Side-chain edits in a minibinder designed against the ribonuclease P protein

The starting design is a minibinder of 71 residues, with an acidic N-terminal loop followed by four helices. It is modelled lying across a strongly basic face of its target, the protein component of ribonuclease P from Alphaproteobacteria. All structures and binding outcomes described here are computational predictions, not measurements.

Target sequence: MCSTLGDKNQSISSLKNRADFLRLNKSGKKWIAKNLIIQADEGTGEGRLRYGITVTKKTYKSAVKRNRIKRRLRALANDILKNKAIKNKDYVLIGRPSTLDAPYQTLEKDLIWCLKRMECHA

Starting design: QEQEEEDPGDMTEEEMLANMSENERAMYLYQEHMAELMERQGHTYEQYMEFHDGKSIEEVLAEAKAFVAAQ

Computed backbone of the complex, before any changes:
């Protein structure tokens, strides 16, 4: 009962290159919600949905706090982008100060709202 | 004990802002302004979202540009 790694139906992976993050920041569509910001652009990753996460040092100087935000946003991406976002696009989730402690359900609402506003909701 | 990571998504605020277009900066400033204003007026976050949902992105951009021009 061994499942293959990288099942063909998993449609989500992470952005690995800083150049992709800079490209999305420069040319991507953006929408700002209370507890996160999202960027989106056409994908260059072989038709897959790819995502990345940015939390600046201005948001929090503490690496522990930035890493907590990143963990929360990774969970959010796997819960929402995988199931509710248009494929063949690249996304970046940007943490805000309130991302650290906002209720998770509020983060879900924020991301879904952003996807709808940017016409990336599937 | 948590390990510090070199993340390709680590970007300074200055880098993020420098890459924004004039339209994107206007949108950022306007959305921040409207969120703060509506909160001060006692509106809920849901009411803030509904305020934006009644308008297309193009309409919100036009309001954002007018807002910035009036500063």
């Amino acid at each position: 009962m061994c499942s293959t790694l990288g099942d063909k139906n998993q449609s989500i992976s992470s952005l690995k290159n800083r150049a992709d993050f800079l490209r999305l920041n420069k040319s991507g569509k953006k929408w700002i919600a209370k507890n996160l910001i999202i960027q989106a652009d056409e994908g260059t990753g072989e038709g897959r949905l790819r995502y990345g996460i940015t939390v600046t040092k201005k948001t929090y100087k503490s690496a522990v706090k930035r890493n907590r935000i990143k963990r929360r946003l990774r969970a959010l991406a796997n819960d929402i982008l995988k199931n509710k976002a248009i494929k063949n696009k690249d996304y970046v989730l940007i943490g805000r100060p309130s991302t650290l402690d906002a209720p998770y359900q509020t983060l879900e609402k924020d991301l879904i709202w952003c996807l709808k506003r940017m016409e990336c909701h599937a | 004990q948590e390990q510090e990571e070199e993340d390709p998504g680590d970007m300074t605020e200055e880098e993020m802002l420098a890459n924004m277009s004039e339209n994107e900066r206007a949108m950022y400033l306007y959305q921040e302004h409207m969120a703060e204003l509506m909160e001060r007026q006692g509106h809920t976050y849901e009411q803030y979202m509904e305020f934006h949902d009644g308008k297309s992105i193009e309409e919100v951009l036009a309001e954002a540009k007018a807002f910035v021009a009036a500063q």

The binder's loop and first helix cover the target's Arg18, Phe21, Leu22 and Asn25, while Asp7 and Asp10 in the loop pair with target Lys70. The second helix runs along the target strand bearing Lys30, Trp31 and Ile32. The third helix meets the target helix carrying Lys109, Asp110, Trp113 and Arg117, and the fourth reaches target Trp31. Each mutant is made from the best design so far and compared with it, and every edit refers to a binder position.

1. E2R leaves predicted affinity essentially unchanged. Position 2 lies at the tip of the N-terminal loop, where neither glutamate nor arginine keeps a lasting contact with the target. That probably explains why even a charge reversal goes unnoticed. The edit is not retained.

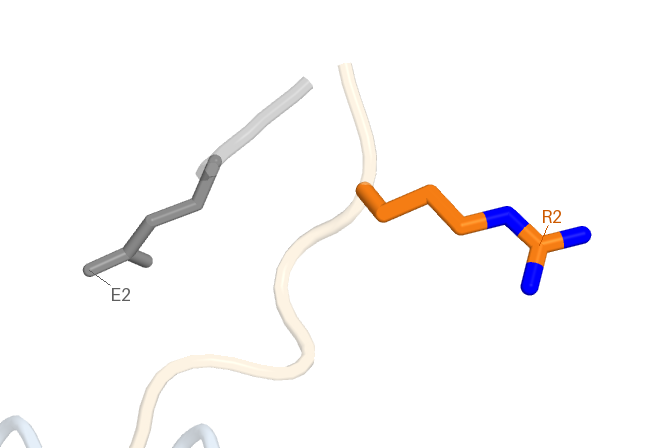
The E2R site, with the old binder laid onto the new pose, the old side chain gray and the new one orange; target residues, blue in the close-ups, are too distant to be drawn here. Here and below, any dashes link polar atoms that lie close in one sampled model; a bond that most other predictions lack is treated as absent in the text.

2. With M16R and Q31F together, the mutant comes out behind in the prediction. Binder Met16, in the first helix, lies against target Asn25 and Ile94, and Gln31, in the second, rests on target Trp31 and Ile32 and hydrogen-bonds to the Ile32 backbone. The mutant cannot be placed reliably, so its contacts are unknown. A charge beside Ile94 or the removal of the amide could each be responsible. Both edits are dropped.

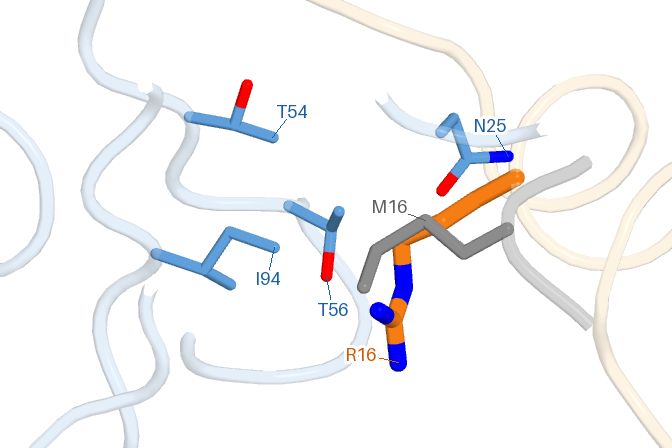
The M16R edit, with target Asn25, Thr54, Thr56 and Ile94.

3. The predicted effect of E4D with K55D is negative, and the binding mode becomes uncertain. Binder Glu4 only grazes target Arg66, while Lys55, in the loop after the third helix, hydrogen-bonds through its backbone to target Arg117. Aspartate could in principle keep that bond, so the old contacts offer no clear explanation. Neither edit is kept.

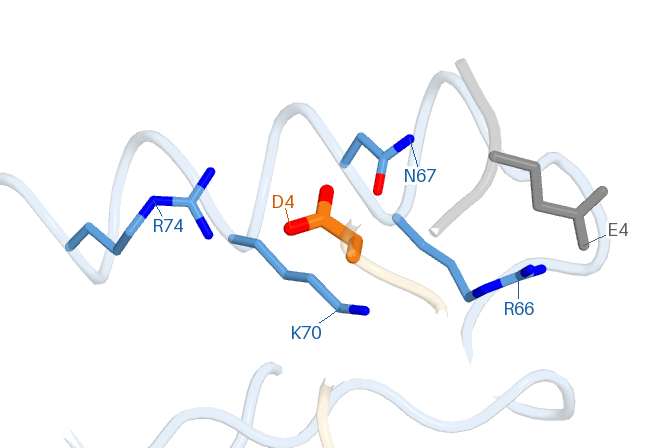
The E4D edit, laid onto the earlier design's pose, with target Arg66, Asn67, Lys70 and Arg74.

4. Q31H is predicted to be damaging and is set aside. No dependable model of the complex emerges, but this time the loss belongs to position 31 alone. Glutamine's flexible amide reaches the backbone of target Ile32, and a plausible reading is that a rigid ring, whether histidine here or phenylalanine in mutant 2, cannot reproduce that geometry.

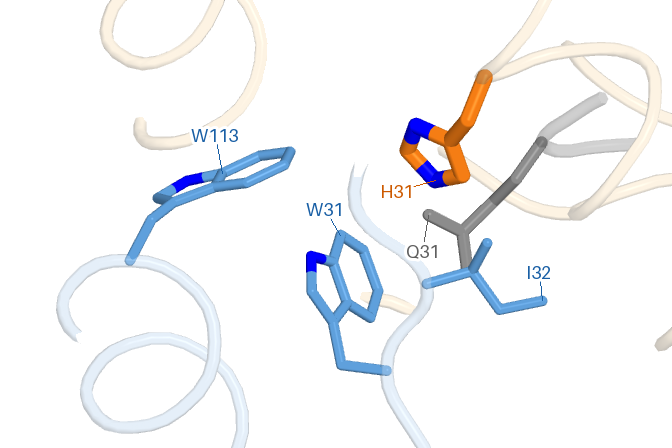
The Q31H edit, with target Trp31, Ile32 and Trp113.

5. Predicted affinity decreases with M27P, which also leaves the pose in doubt. Binder Met27 makes only glancing contact with target Trp31, so there is little direct interaction to lose. Proline lacks the backbone NH that a helix needs, and it probably distorts the second helix, which presents Glu24, Tyr28 and Gln31 to the target. Methionine stays.

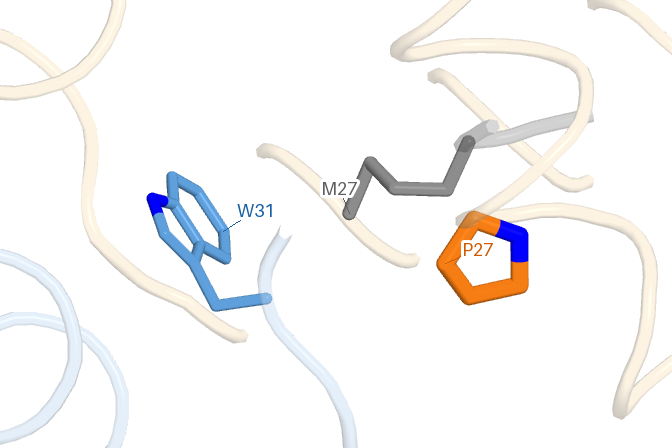
The M27P edit, with target Trp31.

6. D7N and Y28F together are predicted to be tolerated. Binder Asn7 gives up the aspartate's salt bridge to target Lys70 and only brushes that residue, Phe21 and Ile53. The backbone hydrogen bond from binder Pro8 to target Arg18 also disappears. Phe28 lies against target Ile32 as the tyrosine does, which suggests that the ring matters more than the hydroxyl, although the two edits could offset each other. The best design so far stands.

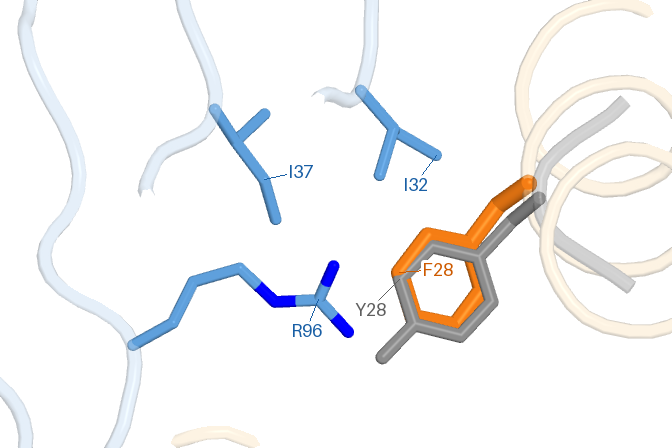
The Y28F edit, with target Ile32, Ile37 and Arg96.

7. E15Q comes out level in the prediction. Binder Glu15, in the first helix, forms a salt bridge with target Arg18 and a backbone hydrogen bond to Asn25, whereas glutamine keeps only a faint contact with Asn25. The ion pair appears dispensable, perhaps because water competes for surface charges. The edit is not adopted.

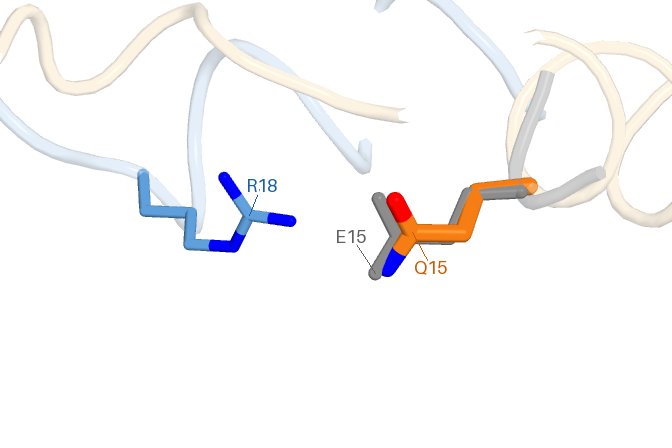
The E15Q edit, with target Arg18.

8. P8Y brings neither a predicted gain nor a loss. In the N-terminal loop, binder Pro8 sits against target Lys16, Arg18 and Phe21, and its backbone hydrogen-bonds to Arg18. Tyrosine loses that bond and exchanges Lys16 for Asn17, but still covers Arg18 and Phe21. The site evidently has room for a larger ring without rewarding it, and proline remains.

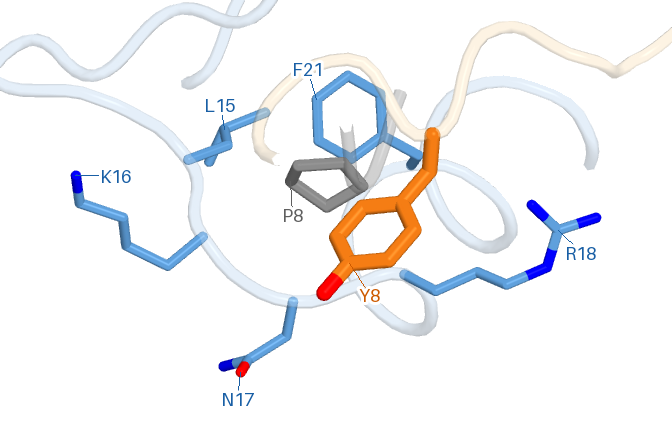
The P8Y edit, with target Leu15, Lys16, Asn17, Arg18 and Phe21.

9. Combining P8V with H52L gives a predicted loss and no trustworthy placement. Besides replacing Pro8, the mutant removes binder His52, which lies in the third helix against target Trp31 and Trp113 and hydrogen-bonds through its backbone to Arg117. Leucine may suit those flat indole rings less well than histidine, but valine in the loop could also be the cause. Both edits are discarded.

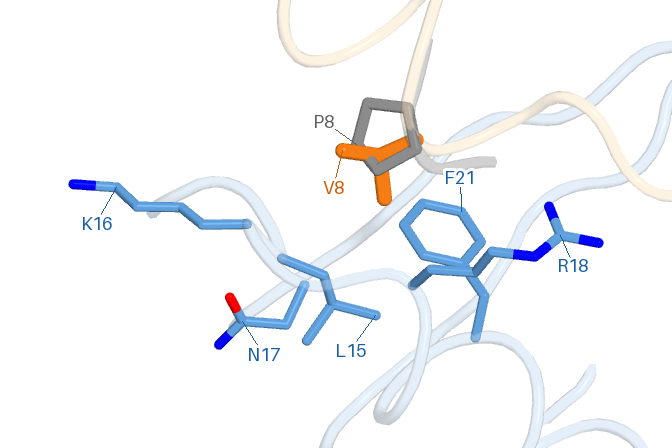
The P8V edit, with target Leu15, Lys16, Asn17, Arg18 and Phe21.

10. The mutant carrying P8W and M49W falls behind in the prediction, with its position on the target unresolved. Binder Met49, in the third helix, lies against target Lys109 and Trp113. A bulky indole might crowd that site or the pocket of Pro8 beside target Phe21, and the pairing does not reveal which. Neither edit goes forward.

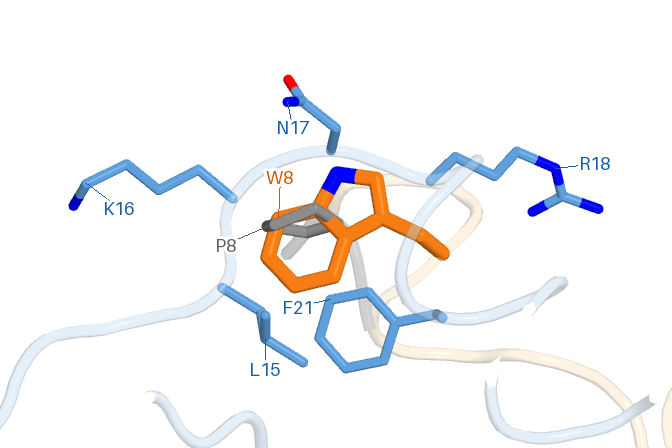
The P8W edit, with target Leu15, Lys16, Asn17, Arg18 and Phe21.

11. For M11L the predicted effect is neutral. Binder Met11, just before the first helix, covers target Phe21, Leu22 and Asn25. Leucine preserves these contacts and adds Arg18, while the backbone bond from binder Pro8 to Arg18 lapses. This largely hydrophobic patch seems to accept either side chain, and the edit is not taken up.

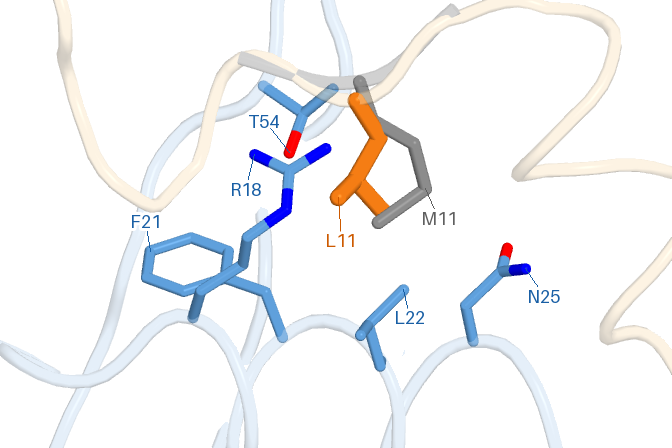
The M11L edit, with target Arg18, Phe21, Leu22, Asn25 and Thr54.

12. Predicted affinity increases with M49K. Lysine keeps the methionine's contact with target Trp113 but no longer meets Lys109, and the salt bridge from binder Glu46 to Lys109 is lost. Far away, binder Asn19 gains a hydrogen bond to the backbone of target Leu22. A slender cationic side chain can lie favorably along an indole, which may contribute, but the contacts do not fully explain the gain. This mutant becomes the best design so far.

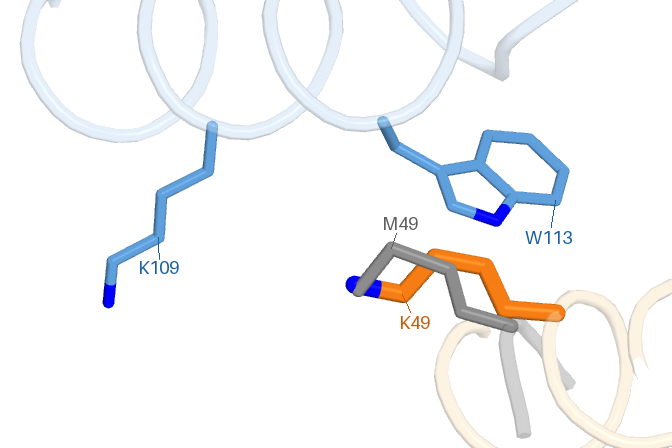
The M49K edit, with target Lys109 and Trp113.

13. M20L with I57Q produces a large predicted loss, and no reliable complex is obtained. In the best design so far, binder Met20, between the first two helices, touches target Asn25 and Lys30, and Ile57, in the fourth helix, rests on target Trp31. A polar amide beside that tryptophan is the more drastic change, though branched leucine may also fit poorly. Both edits are dropped.

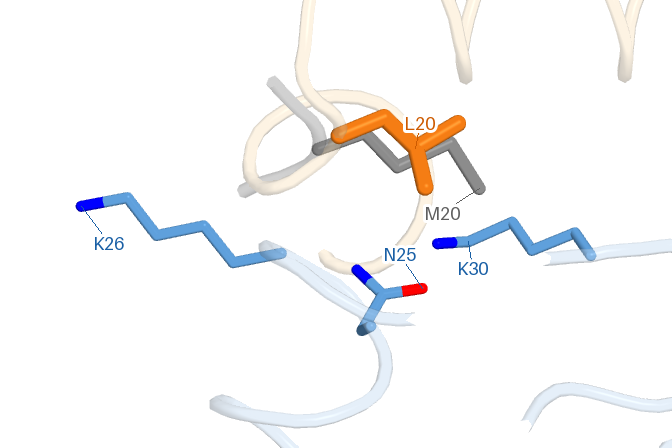
The M20L edit, with target Asn25, Lys26 and Lys30.

14. E24F has a negative predicted effect. Binder Glu24, in the second helix, forms a salt bridge with target Lys30. Phenylalanine touches Lys30 and Ile32 but cannot pair with the charge. Binder Met16 gains contact with target Thr56, yet Met20 leaves Lys30, and binder Asn19 and Ser21 lose their hydrogen bonds to the backbones of target Leu22 and Lys26. The ring seems to displace the neighboring loop at a cost that outweighs its added surface. Glutamate is retained.

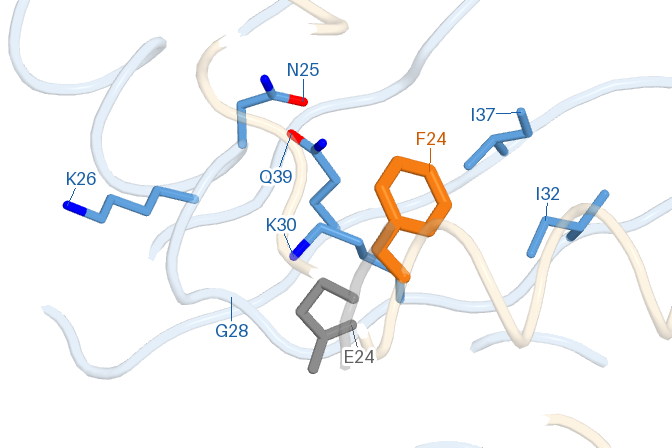
The E24F edit, with target residues including Lys26, Gly28, Lys30 and Ile32.

15. D53I is predicted to be severely damaging. Binder Asp53, at the end of the third helix, lies against target Trp113, hydrogen-bonds to it and forms a salt bridge with Arg117. Isoleucine can supply neither polar interaction. Although the mutant's pose is too uncertain to interpret, so large a loss from one edit suggests that this carboxylate is an anchor. Aspartate stays.

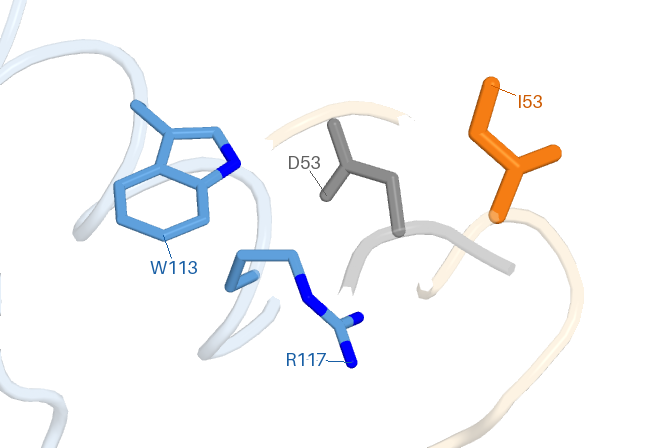
The D53I edit, with target Trp113 and Arg117.

16. Predicted affinity holds steady with E13Y. Binder Glu13, in the first helix, lies along target Lys58 and pairs with its charge, while tyrosine keeps only the nonionic contact. Elsewhere, binder Glu24 reaches target Ser27, Gln31 gains a hydrogen bond to the target Lys30 backbone, and Glu32 loses its salt bridge to target Arg96. These exchanges appear to balance, and the edit is not kept.

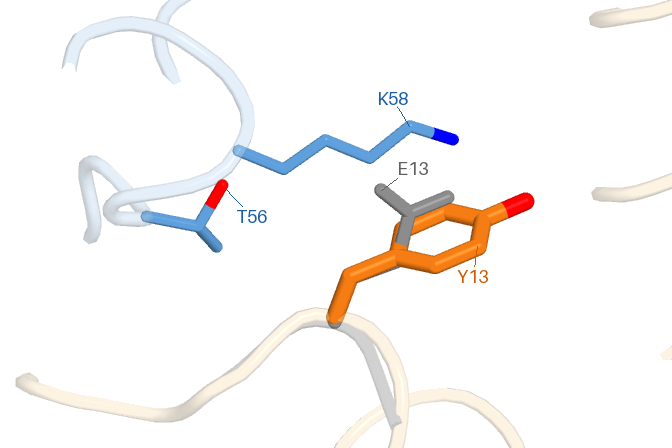
The E13Y edit, with target Thr56 and Lys58.

17. With P8Q and I57D, the mutant comes out far behind in the prediction and has no credible pose. Polar side chains replace both binder Pro8, against target Lys16 to Arg18 and Phe21, and Ile57, against target Trp31. Both mutants that make position 57 polar suffer large predicted losses, hinting that it needs to be hydrophobic, but each carries a second edit. Neither edit is retained.

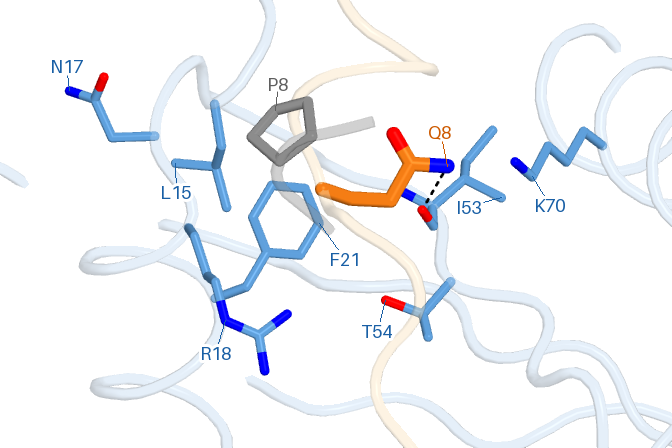
The P8Q edit, with target residues including Asn17, Arg18, Phe21 and Lys70.

18. Together, D7E and Y45S are predicted to be advantageous. Binder Glu7 preserves the salt bridge to target Lys70 with a longer side chain. In the third helix, Ser45 still touches target Lys34 but gives up the tyrosine's hydrogen bonds to the Lys34 backbone and to Asp110. Binder Lys49 now reaches Asp110, perhaps using the vacated space. Binder Glu24 also meets target Ser27, and Gln31 bonds to the target Lys30 backbone. Neither edit can be credited separately, and both enter the best design so far.

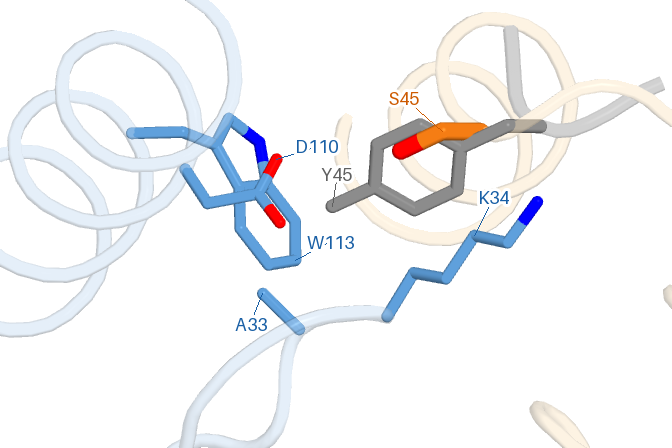
The Y45S edit, with target Ala33, Lys34, Asp110 and Trp113.

19. A35L yields a predicted gain. Binder Ala35, in the second helix, scarcely reaches target Arg96, whereas leucine lies against target Lys34. Binder Glu39 also comes into contact with Lys34, while the salt bridge from Glu32 to Arg96 is lost. The larger side chain probably helps by covering the hydrocarbon part of the lysine, leaving its charged tip available to an acid. The edit is carried forward.

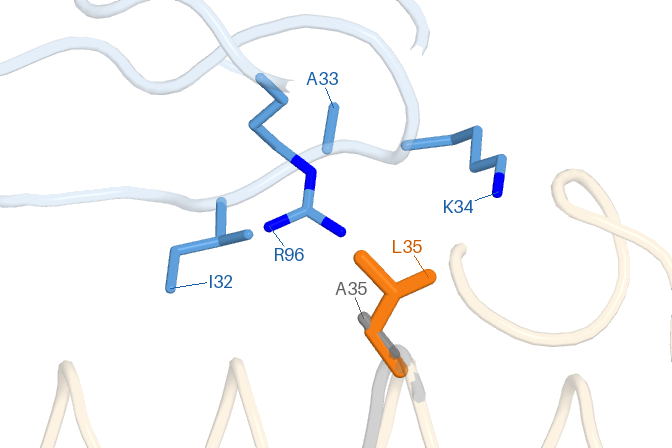
The A35L edit, with target Ile32, Ala33, Lys34 and Arg96.

Mutant 19 is the best design overall. It carries D7E, A35L, Y45S and M49K, comes out far ahead of the starting design in the prediction, and has a confidently modelled interface. In that model, binder Glu7 pairs with target Lys70 and Arg74, Glu39 with Lys34, and Lys49 with Asp110.

Final design: QEQEEEEPGDMTEEEMLANMSENERAMYLYQEHMLELMERQGHTSEQYKEFHDGKSIEEVLAEAKAFVAAQ

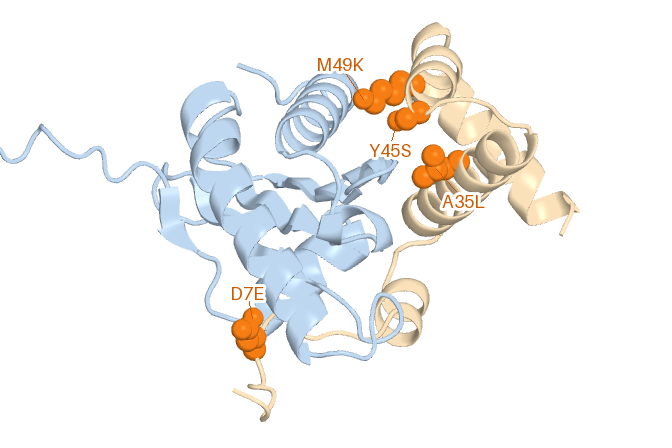
The whole final complex, with the target pale blue, the binder pale orange and the side chains that differ from the start as orange spheres.

The predictions favor a binder that engages the target's two tryptophans and the strand running from Lys30 to Lys34. Single edits support an aspartate at binder position 53 for target Trp113 and Arg117, a glutamine at 31 for the strand's backbone, a lysine at 49 beside Trp113, and a leucine at 35 against Lys34. They also favor glutamate over phenylalanine at 24. Evidence from paired edits is weaker, but points to histidine at 52, a hydrophobic residue at 57, and glutamate at 7 combined with serine at 45.

The patch around target Phe21 appears more forgiving, accepting proline or tyrosine at binder position 8 and methionine or leucine at 11. Although the target is basic, its salt bridges differ in value, and those from positions 13 and 15 can be given up with little predicted effect. The changes to avoid, on these predictions, are a proline within the second helix, a ring at 24 or 31, a hydrophobic replacement for Asp53 and, more tentatively, a polar side chain at 57.